Antibody Fv variants against a CobE/GbiG C-terminal domain-containing protein

The target was the CobE/GbiG C-terminal domain-containing protein from Pararhodospirillum oryzae.

Target sequence: MSVGVGCSSSCSPETLAALVRATLAEAAVPLDRIACIATLDRRVPHPAVQGLARALGGVPVRGFSPETLNAVAPERLRTVSEKTRQTVGCASVAEAAALCALGSRARLLIPRRADARATCAVATSPSHGP

Starting heavy and light chains, each numbered sequentially: VH: EVQLVQSGPELKKPGASVKVSCKASGYTFTFLLLNWVRQAPGQGLEWMGWINAIFDRLTYADDFKGRFVFSLDTSVSTAYLQISSLKAEDTAVYYCERNFYLDNWGQGTLVTVSS VL: DIQVTQSPSSLSASVGDRVTITCITSTDIYTNINWYQQKPGKVPKLLISGVSNLQPGVPSRFSGSGSGTDFTLTISSLQPEDVATYYCLQYYNTTSTFGQGTKVEIK

Folding the sequences together gives this model.
């Protein structure tokens, strides 16, 4: 599974990690099933994203360009954010990044969840599911 | 801005216990990611372990398993390091640090253990 | 725990010299390394995160490089205010390890 995330420049590591915890709890996702964190390429070095990676046990962080995120077929996305579209060029960074990390056959397990500073989505691959 | 304020210096005898506090201000302490770091006089930094309250995990470095216990009291936004059965080699400055990516250190707490 | 070997343990250089400090890890940590500066009587200060990301307010004479198991901090032109002990920190997986430190002095 992949955890796709977005965050504002002021998002703290604790804020992002708390949102991710709540999101994973909705589907009782075990932490050892998380293969990576996926996000916008310029957010990879962000303290909140790096802090989340460590909190999940040191999982890899994968960055994707706005162009790559925008190439995700719209029917694969469940949530559209007009603010994200205007600032990043992609309707949902969290959902699109989670899908990009797992490839064209991936699907959303948990669509976008958000608070004031952060977004989270979870994708899964059908070739690795139970 | 978040600030970490640690308790004052402690002078202890071998065999005693000490509890160092690290109070955070400026954010909700309920979901803390906090490291503990030791520095003996004239020595380097040692990572002791961390509190991952978000995912309910405590991790201790190998050399700090046993006599060292981390805890949180969210009602007063304070993390604790308790050291039991103090030894002279426990003499050090103890730092709390909020996530290595934020450069957010407490001022340090000197614990002195002497006969 | 992942072992970190930092070298040299101390060095003495002239103002304006190029200074290089190396950390080698026992396993691949990818980019999960920070560099810290500690002046006597002060708390450590983060200089560089994630191999090469210079922290705000850190002079551009500081740079970091490397990947995998081999990492380097460089001071391109040593200044008097750079007298300090420098530490690397690996933070891959669930544990962290500081290097032993490098004491930098002006001769």
């Amino acid at each position: 599974m992949s955890v796709g995330v977005g965050c504002s420049s002021s998002c703290s590591p604790e804020t992002l990690a708390a949102l991710v915890r709540a999101t994973l709890a909705e589907a009782a996702v075990p932490l050892d099933r998380i293969a990576c964190i996926a996000t916008l390429d310029r957010r990879v070095p962000h303290p909140a994203v790096q802090g989340l990676a460590r909190a999940l046990g040191g999982v890899p962080v994968r960055g994707f360009s706005p162009e790559t995120l925008n190439a995700v077929a719209p029917e694969r996305l469940r949530t559209v954010s007009e603010k994200t579209r205007q600032t990043v060029g992609c309707a949902s960074v969290a959902e699109a990044a989670a899908l990009c990390a797992l490839g064209s056959r991936a699907r959303l397990l948990i669509p976008r969840r958000a608070d004031a500073r952060a977004t989270c989505a979870v994708a899964t691959s059908p070739s690795h599911g139970p | 801005e978040v600030q970490l304020v640690q308790s004052g210096p402690e002078l202890k005898k071998p065999g005693a216990s000490v509890k160092v506090s690290c109070k955070a201000s400026g954010y909700t302490f309920t979901f803390l990611l906090l490291n503990w770091v030791r520095q003996a006089p004239g020595q380097g930094l040692e990572w002791m372990g961390w509190i991952n309250a978000i995912f309910d995990r405590l991790t201790y470095a190998d050399d700090f398993k046993g006599r060292f216990v981390f805890s949180l009291d969210t009602s007063v936004s304070t993390a604790y390091l308790q050291i039991s059965s103090l030894k002279a080699e426990d003499t050090a400055v103890y730092y709390c640090e909020r996530n290595f990516y934020l450069d957010n250190w407490g001022q340090g707490t000197l614990v002195t253990v002497s006969s | 725990d992942i072992q970190v070997t930092q070298s040299p343990s101390s060095l003495s250089a002239s103002v304006g010299d190029r200074v290089t400090i190396t950390c080698i890890t026992s396993t691949d940590i990818y980019t999960n390394i920070n560099w810290y500066q500690q002046k006597p009587g002060k708390v450590p200060k983060l200089l560089i995160s994630g191999v090469s990301n210079l922290q705000p307010g850190v002079p551009s004479r500081f740079s970091g490089s490397g990947s995998g198991t081999d990492f380097t901090l460089t001071i391109s032109s040593l200044q008097p205010e750079d007298v300090a002990t420098y530490y690397c920190l690996q933070y891959y997986n669930t544990t962290s390890t500081f290097g032993q430190g490098t004491k930098v002095e002006i001769k």

Every structure and binding outcome here came from prediction, and none was measured.

1. The first variant combined heavy Asn35Glu, in CDR-H1, with light Tyr92Arg, in CDR-L3. The starting antibody could not be placed reliably on the target, so neither old residue had known contacts. Predicted affinity increased, and this variant became the parent. Heavy Glu35 formed a salt bridge with target Arg54, while light Arg92 brushed the target loop at Gly57 and Gly58. The charge pair may have anchored the complex, although the two changes were not tested separately.

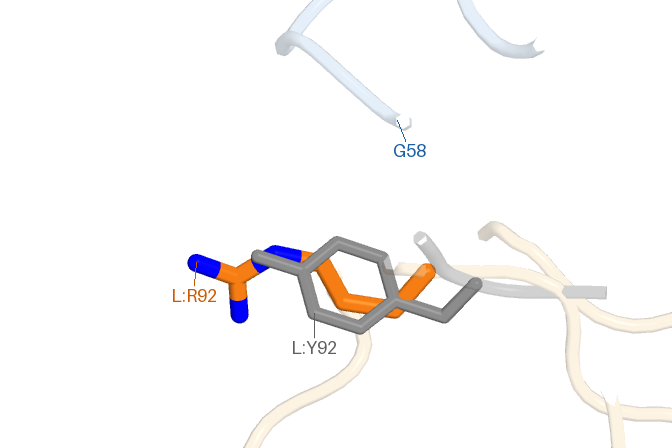
Light Tyr92Arg near target Gly58, with the old side chain in gray, the new one in orange and the target in blue. In every panel, a dashed line is a polar contact in that particular model; some don't hold up in repeat predictions, and the text doesn't count them.

2. Next came light Arg92Tyr/Ser96Asn, both in CDR-L3. Arg92 had grazed target Gly57 and Gly58, and Ser96 had hydrogen-bonded to target Arg54. Predicted affinity decreased sharply, and the parent was kept. The model no longer settled on a binding position. The larger asparagine may have fitted poorly beside Arg54, but the return to tyrosine could also have been responsible.

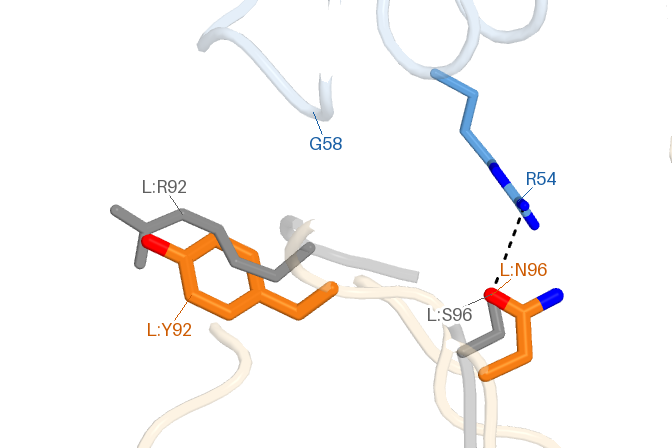
Light Arg92Tyr/Ser96Asn with target Arg54 and Gly58.

3. Heavy Arg57His altered a CDR-H2 residue in faint contact with target Leu31, Ala55, Leu56 and Gly57. The result was a decrease in predicted affinity, with no dependable placement. Histidine is shorter than arginine and mostly uncharged, so reach or charge may have mattered, though such marginal contacts explained little.

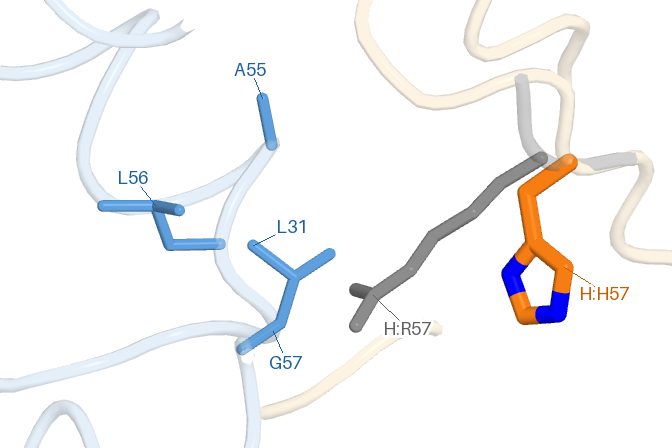
Heavy Arg57His with target Leu31, Ala55, Leu56 and Gly57.

4. Heavy Arg57Lys/Phe100Glu paired a different change at that position with one in CDR-H3, where Phe100 had rested against target Arg54. Predicted affinity decreased, and the docking became uncertain. Lysine preserved the positive charge, and glutamate could in principle have paired with Arg54. However, glutamate also removed a broad aromatic surface and brought a negative charge near target Glu14. Either change might have done the damage.

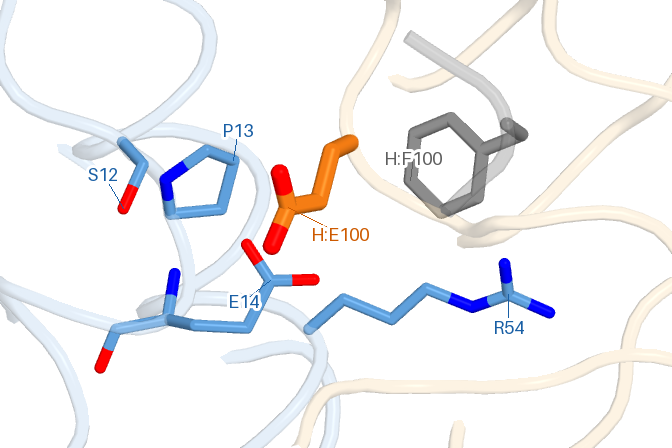
Heavy Phe100Glu, overlaid on the parent's pose, with target Pro13, Glu14 and Arg54.

5. Heavy Phe31Leu/Ile54Arg changed two residues facing one target helix. Phe31, in CDR-H1, had lain against Glu14 and Ala18, and Ile54, in CDR-H2, against Ala17 and Arg21. A large decrease in predicted affinity followed, and no clear binding mode remained. Leucine probably covered less of the helix, and the new arginine may have been repelled by target Arg21, but their effects could not be separated.

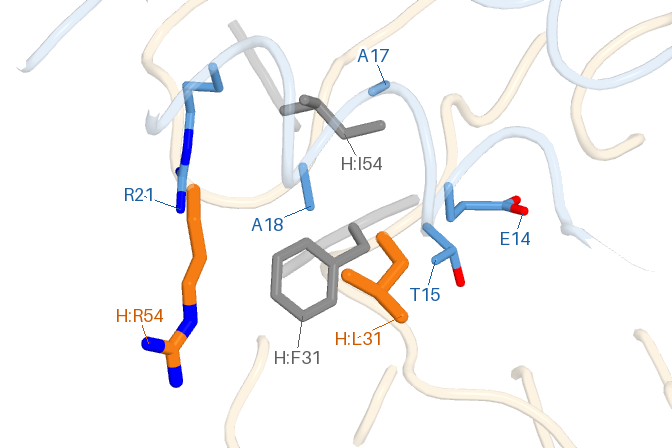
Heavy Phe31Leu/Ile54Arg, overlaid on the parent's pose, with target Glu14, Ala17, Ala18 and Arg21.

6. The next variant joined heavy Phe55Asn to light Asn93Gln. Heavy Phe55, in CDR-H2, had nestled among target Arg21, Leu31, Leu52, Ala55 and Leu56, whereas light Asn93, in CDR-L3, had only skimmed Gly57 and Gly58. Predicted affinity decreased steeply, and the complex lost its defined arrangement. A small polar amide is a poor match for a leucine-rich patch, which made the heavy change the likelier cause, though not a proven one.

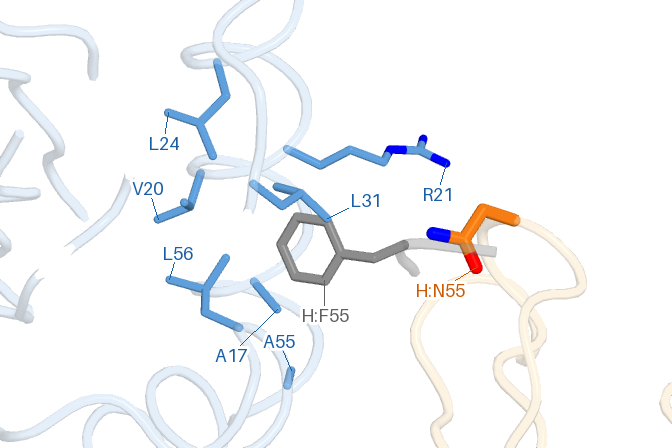
Heavy Phe55Asn, overlaid on the parent's pose, with target Arg21, Leu24, Leu31, Ala55 and Leu56.

7. Heavy Phe55Met/Phe100Glu replaced both the ring in that leucine-rich patch and the ring against target Arg54. Predicted affinity decreased, and the placement was again unreliable. The setback was smaller than in the Phe55Asn variant, consistent with methionine keeping some hydrophobic contact, although the accompanying changes differed. Phe100Glu had now appeared in two unfavorable variants, but never alone.

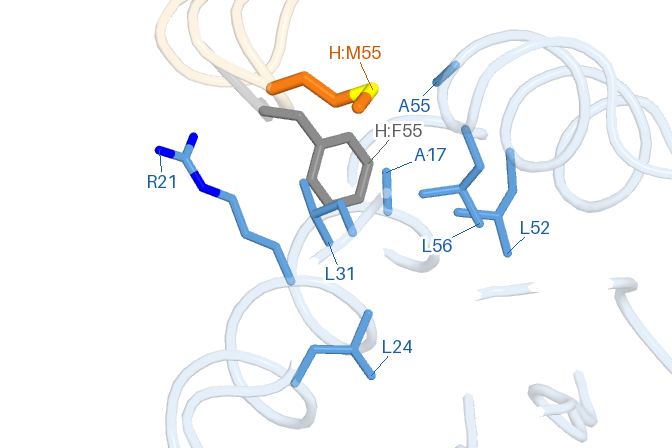
Heavy Phe55Met with target Arg21, Leu31, Leu52, Ala55 and Leu56.

8. Heavy Ile54Glu was tested by itself, at the position that touched target Ala17 and Arg21. It produced a large decrease in predicted affinity and left the binding position unresolved. An acid beside Arg21 might have formed a salt bridge, but the isoleucine had probably been covering nonpolar surface, where a charge is costly to bury. That reading also fitted the earlier variant with arginine here.

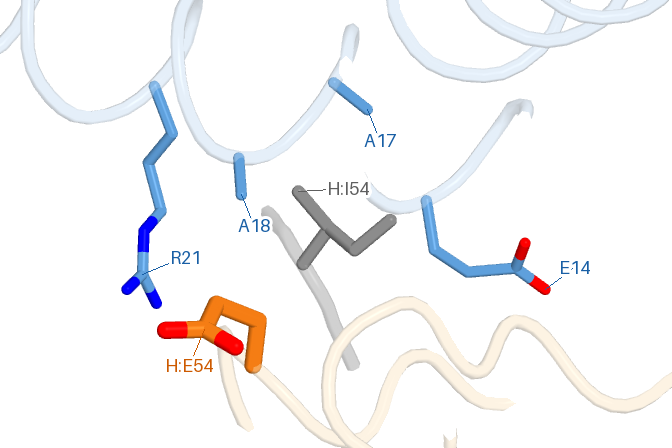
Heavy Ile54Glu, overlaid on the parent's pose, with target Glu14, Ala17, Ala18 and Arg21.

9. Heavy Asn99Thr came together with light Ile29Val. Heavy Asn99, in CDR-H3, had leaned on target Pro13, and light Ile29, in CDR-L1, had made no lasting contact. Predicted affinity increased, giving a new parent.

Neither new residue touched the target consistently, but other contacts shifted. Heavy Phe55 reached target Leu24, heavy Tyr101 moved from Pro47 and Gln50 to Pro13, and light Asn32 hydrogen-bonded to the backbone of Gly58. Heavy Arg98 lost its salt bridge with target Glu14. The benefit was probably indirect, perhaps a reseating of the loops, and could not be assigned to either change.

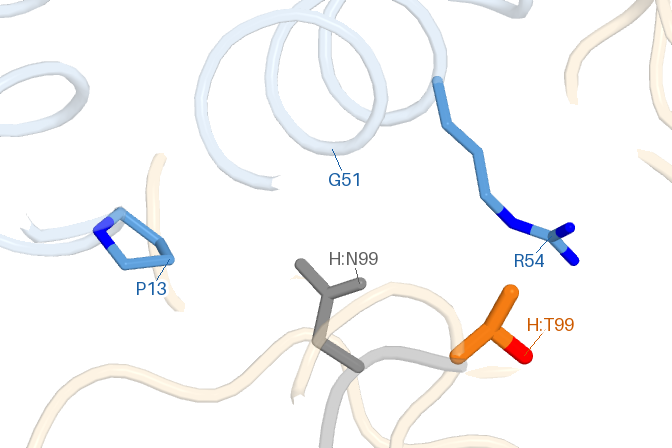
Heavy Asn99Thr with target Pro13, Gly51 and Arg54.

10. Light Tyr91Phe/Arg92Asp altered neighbors in CDR-L3. Tyr91 had hydrogen-bonded to target Gln50 and lain against Arg54, while Arg92 had brushed Gly57, Gly58 and Val59. Predicted affinity decreased greatly, and the model could not place the antibody with confidence. The variant both removed a hydroxyl and reversed a charge. Both variants that gave up Arg92 had now fared badly, suggesting that it mattered, though each carried a second change.

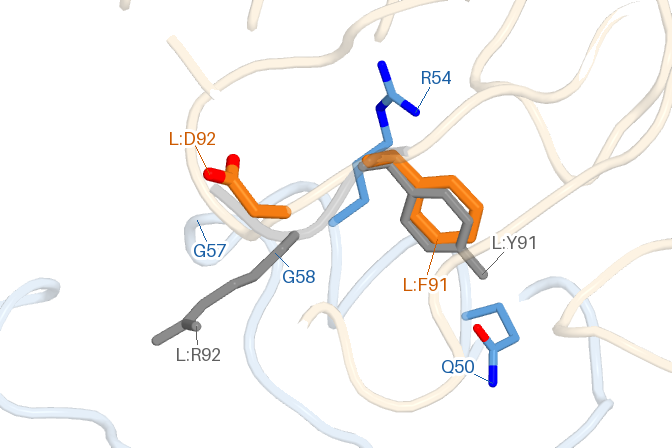
Light Tyr91Phe/Arg92Asp, overlaid on the parent's pose, with target Gln50, Arg54, Gly57 and Gly58.

11. Heavy Leu33Asp/Asn52Asp changed two partners of target Ala55. Leu33, in CDR-H1, had pressed against it, and Asn52, in CDR-H2, had hydrogen-bonded to its backbone. There was a steep decrease in predicted affinity, with no settled complex. Aspartate suits a methyl group poorly and, unlike asparagine, normally cannot donate a hydrogen bond to a backbone carbonyl. Either mismatch, or repulsion between the two acids, could have contributed.

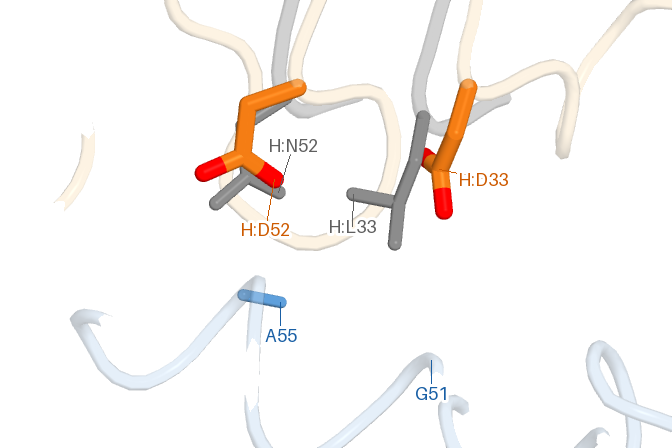
Heavy Leu33Asp/Asn52Asp with target Gly51 and Ala55.

12. Heavy Ile54Phe put an aromatic ring where isoleucine, in the current parent, touched target Ala17. Predicted affinity decreased. Yet the phenylalanine reached more of the target, contacting Ala17, Val20, Arg21, Leu52 and Ala55, and heavy Arg98 regained its salt bridge with Glu14. These added contacts did not explain the result. With arginine, glutamate and phenylalanine all in unfavorable variants, the site seemed to prefer a compact nonpolar side chain.

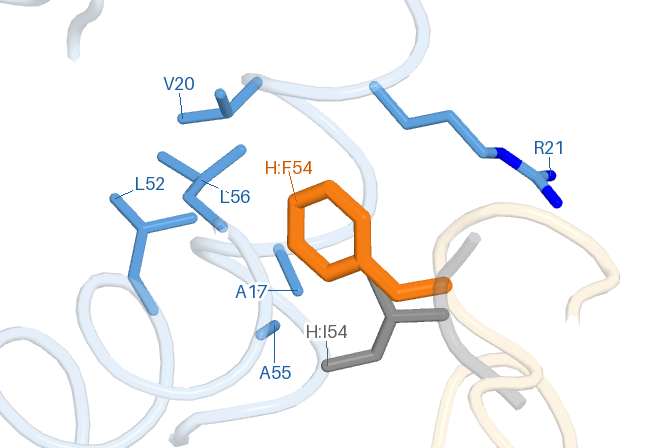
Heavy Ile54Phe with target Ala17, Val20, Arg21, Leu52 and Ala55.

13. Heavy Leu102Asp changed a CDR-H3 residue that had no persistent contact with the target. Predicted affinity increased, and the change was carried forward. The aspartate made no stable contact either, and light Tyr91 lost its hydrogen bond to target Gln50, so that bond appeared dispensable. The contacts offered no reason for the gain, though an effect on loop shape was possible.

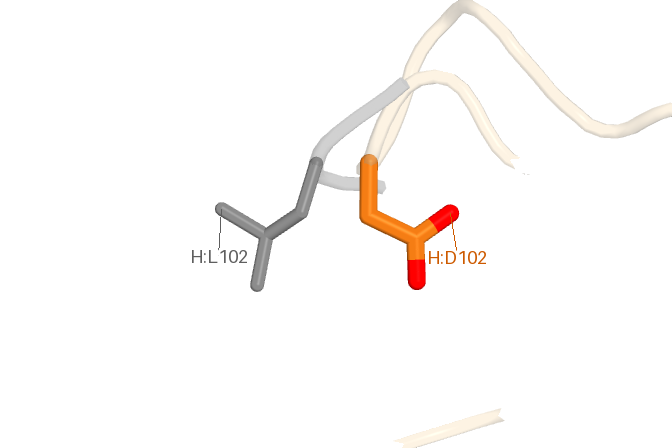
Heavy Leu102Asp, with no target residue close enough to be drawn.

14. Heavy Arg98Lys was combined with light Val51Ala. Heavy Arg98, in CDR-H3, now only grazed target Glu14, and light Val51, in CDR-L2, had no regular target partner. An increase in predicted affinity made this variant the parent.

Neither replacement engaged the target steadily. Heavy Tyr27 gained a hydrogen bond to target Glu14, and heavy Phe31 settled against Glu14 and Ala18. Meanwhile, heavy Leu32 left Pro13 and Glu14, and heavy Phe55 left Leu24. CDR-H1 may have found a better fit along the helix, through either change or both.

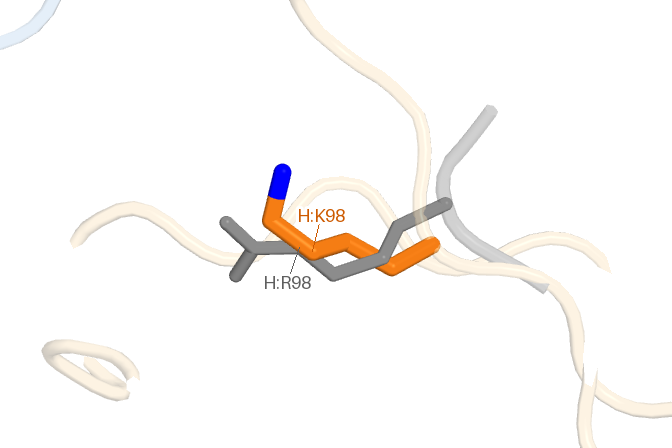
Heavy Arg98Lys, with the earlier binder overlaid on the new pose and no target residue close enough to be drawn.

15. In heavy Thr30Asp/Tyr101Asn, the old CDR-H1 threonine had just reached target Arg21, while the CDR-H3 tyrosine had covered Pro13 and hydrogen-bonded to Glu14. Predicted affinity decreased sharply, so the parent stayed. Asp30 still only grazed Arg21, forming no salt bridge. Asn101 kept contact with Pro13 but lacked the bond to Glu14, and light Thr94 lost its backbone hydrogen bond with target Gly57. Removal of the tyrosine was a plausible cause, although it was not isolated.

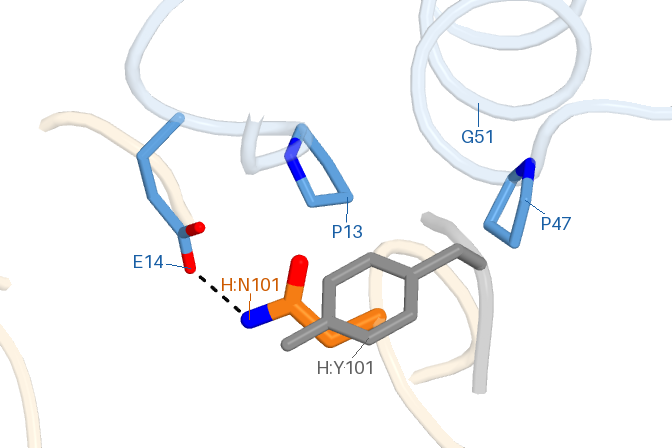
Heavy Tyr101Asn with target Pro13, Glu14, Pro47 and Gly51.

The best design was variant 14, carrying heavy Asn35Glu/Arg98Lys/Asn99Thr/Leu102Asp and light Ile29Val/Val51Ala/Tyr92Arg. It showed a large increase in predicted affinity over the start, with a confidently modelled interface.

Final sequences: VH: EVQLVQSGPELKKPGASVKVSCKASGYTFTFLLLEWVRQAPGQGLEWMGWINAIFDRLTYADDFKGRFVFSLDTSVSTAYLQISSLKAEDTAVYYCEKTFYDDNWGQGTLVTVSS VL: DIQVTQSPSSLSASVGDRVTITCITSTDVYTNINWYQQKPGKVPKLLISGASNLQPGVPSRFSGSGSGTDFTLTISSLQPEDVATYYCLQYRNTTSTFGQGTKVEIK

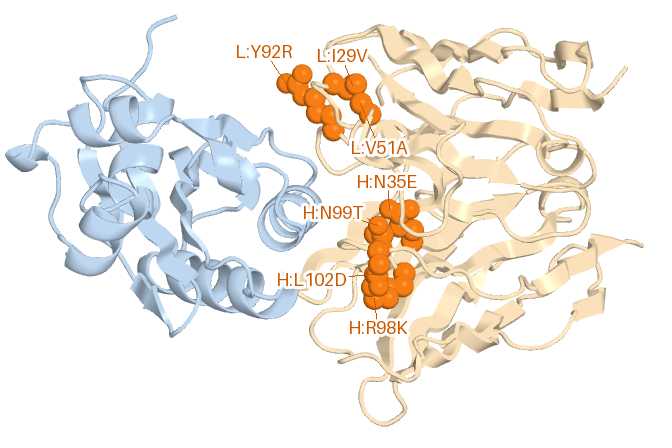
The whole final complex, with the target in pale blue, the binder in pale orange and side chains that differ from the start as orange spheres.

The predictions favored a binder that met target Arg54 with an acid at heavy Glu35 and aromatic rings at heavy Trp50 and light Tyr91. Along the helix beginning at target Pro13, they favored heavy Phe31, Phe100 and Tyr101 for surface cover, with the Tyr27 and Tyr101 hydroxyls bonding to Glu14. The patch around target Leu31, Ala55 and Leu56 suited a large hydrophobic residue, heavy Phe55, supported by Leu33, compact Ile54 and long Arg57.

Exposed target backbone called for hydrogen-bonding partners: heavy Asn52 at Ala55, light Asn32 at Gly58, and the main chain of light Asn93 and Thr94 at Gly57. Heavy Glu35 and light Arg92 arrived together and were worth keeping together. The predictions disfavored charge or extra bulk at heavy 54, and variants that traded contacting hydrophobic residues for polar ones. Several gains came from residues with no steady target contact, so positions just behind the interface also deserved attention.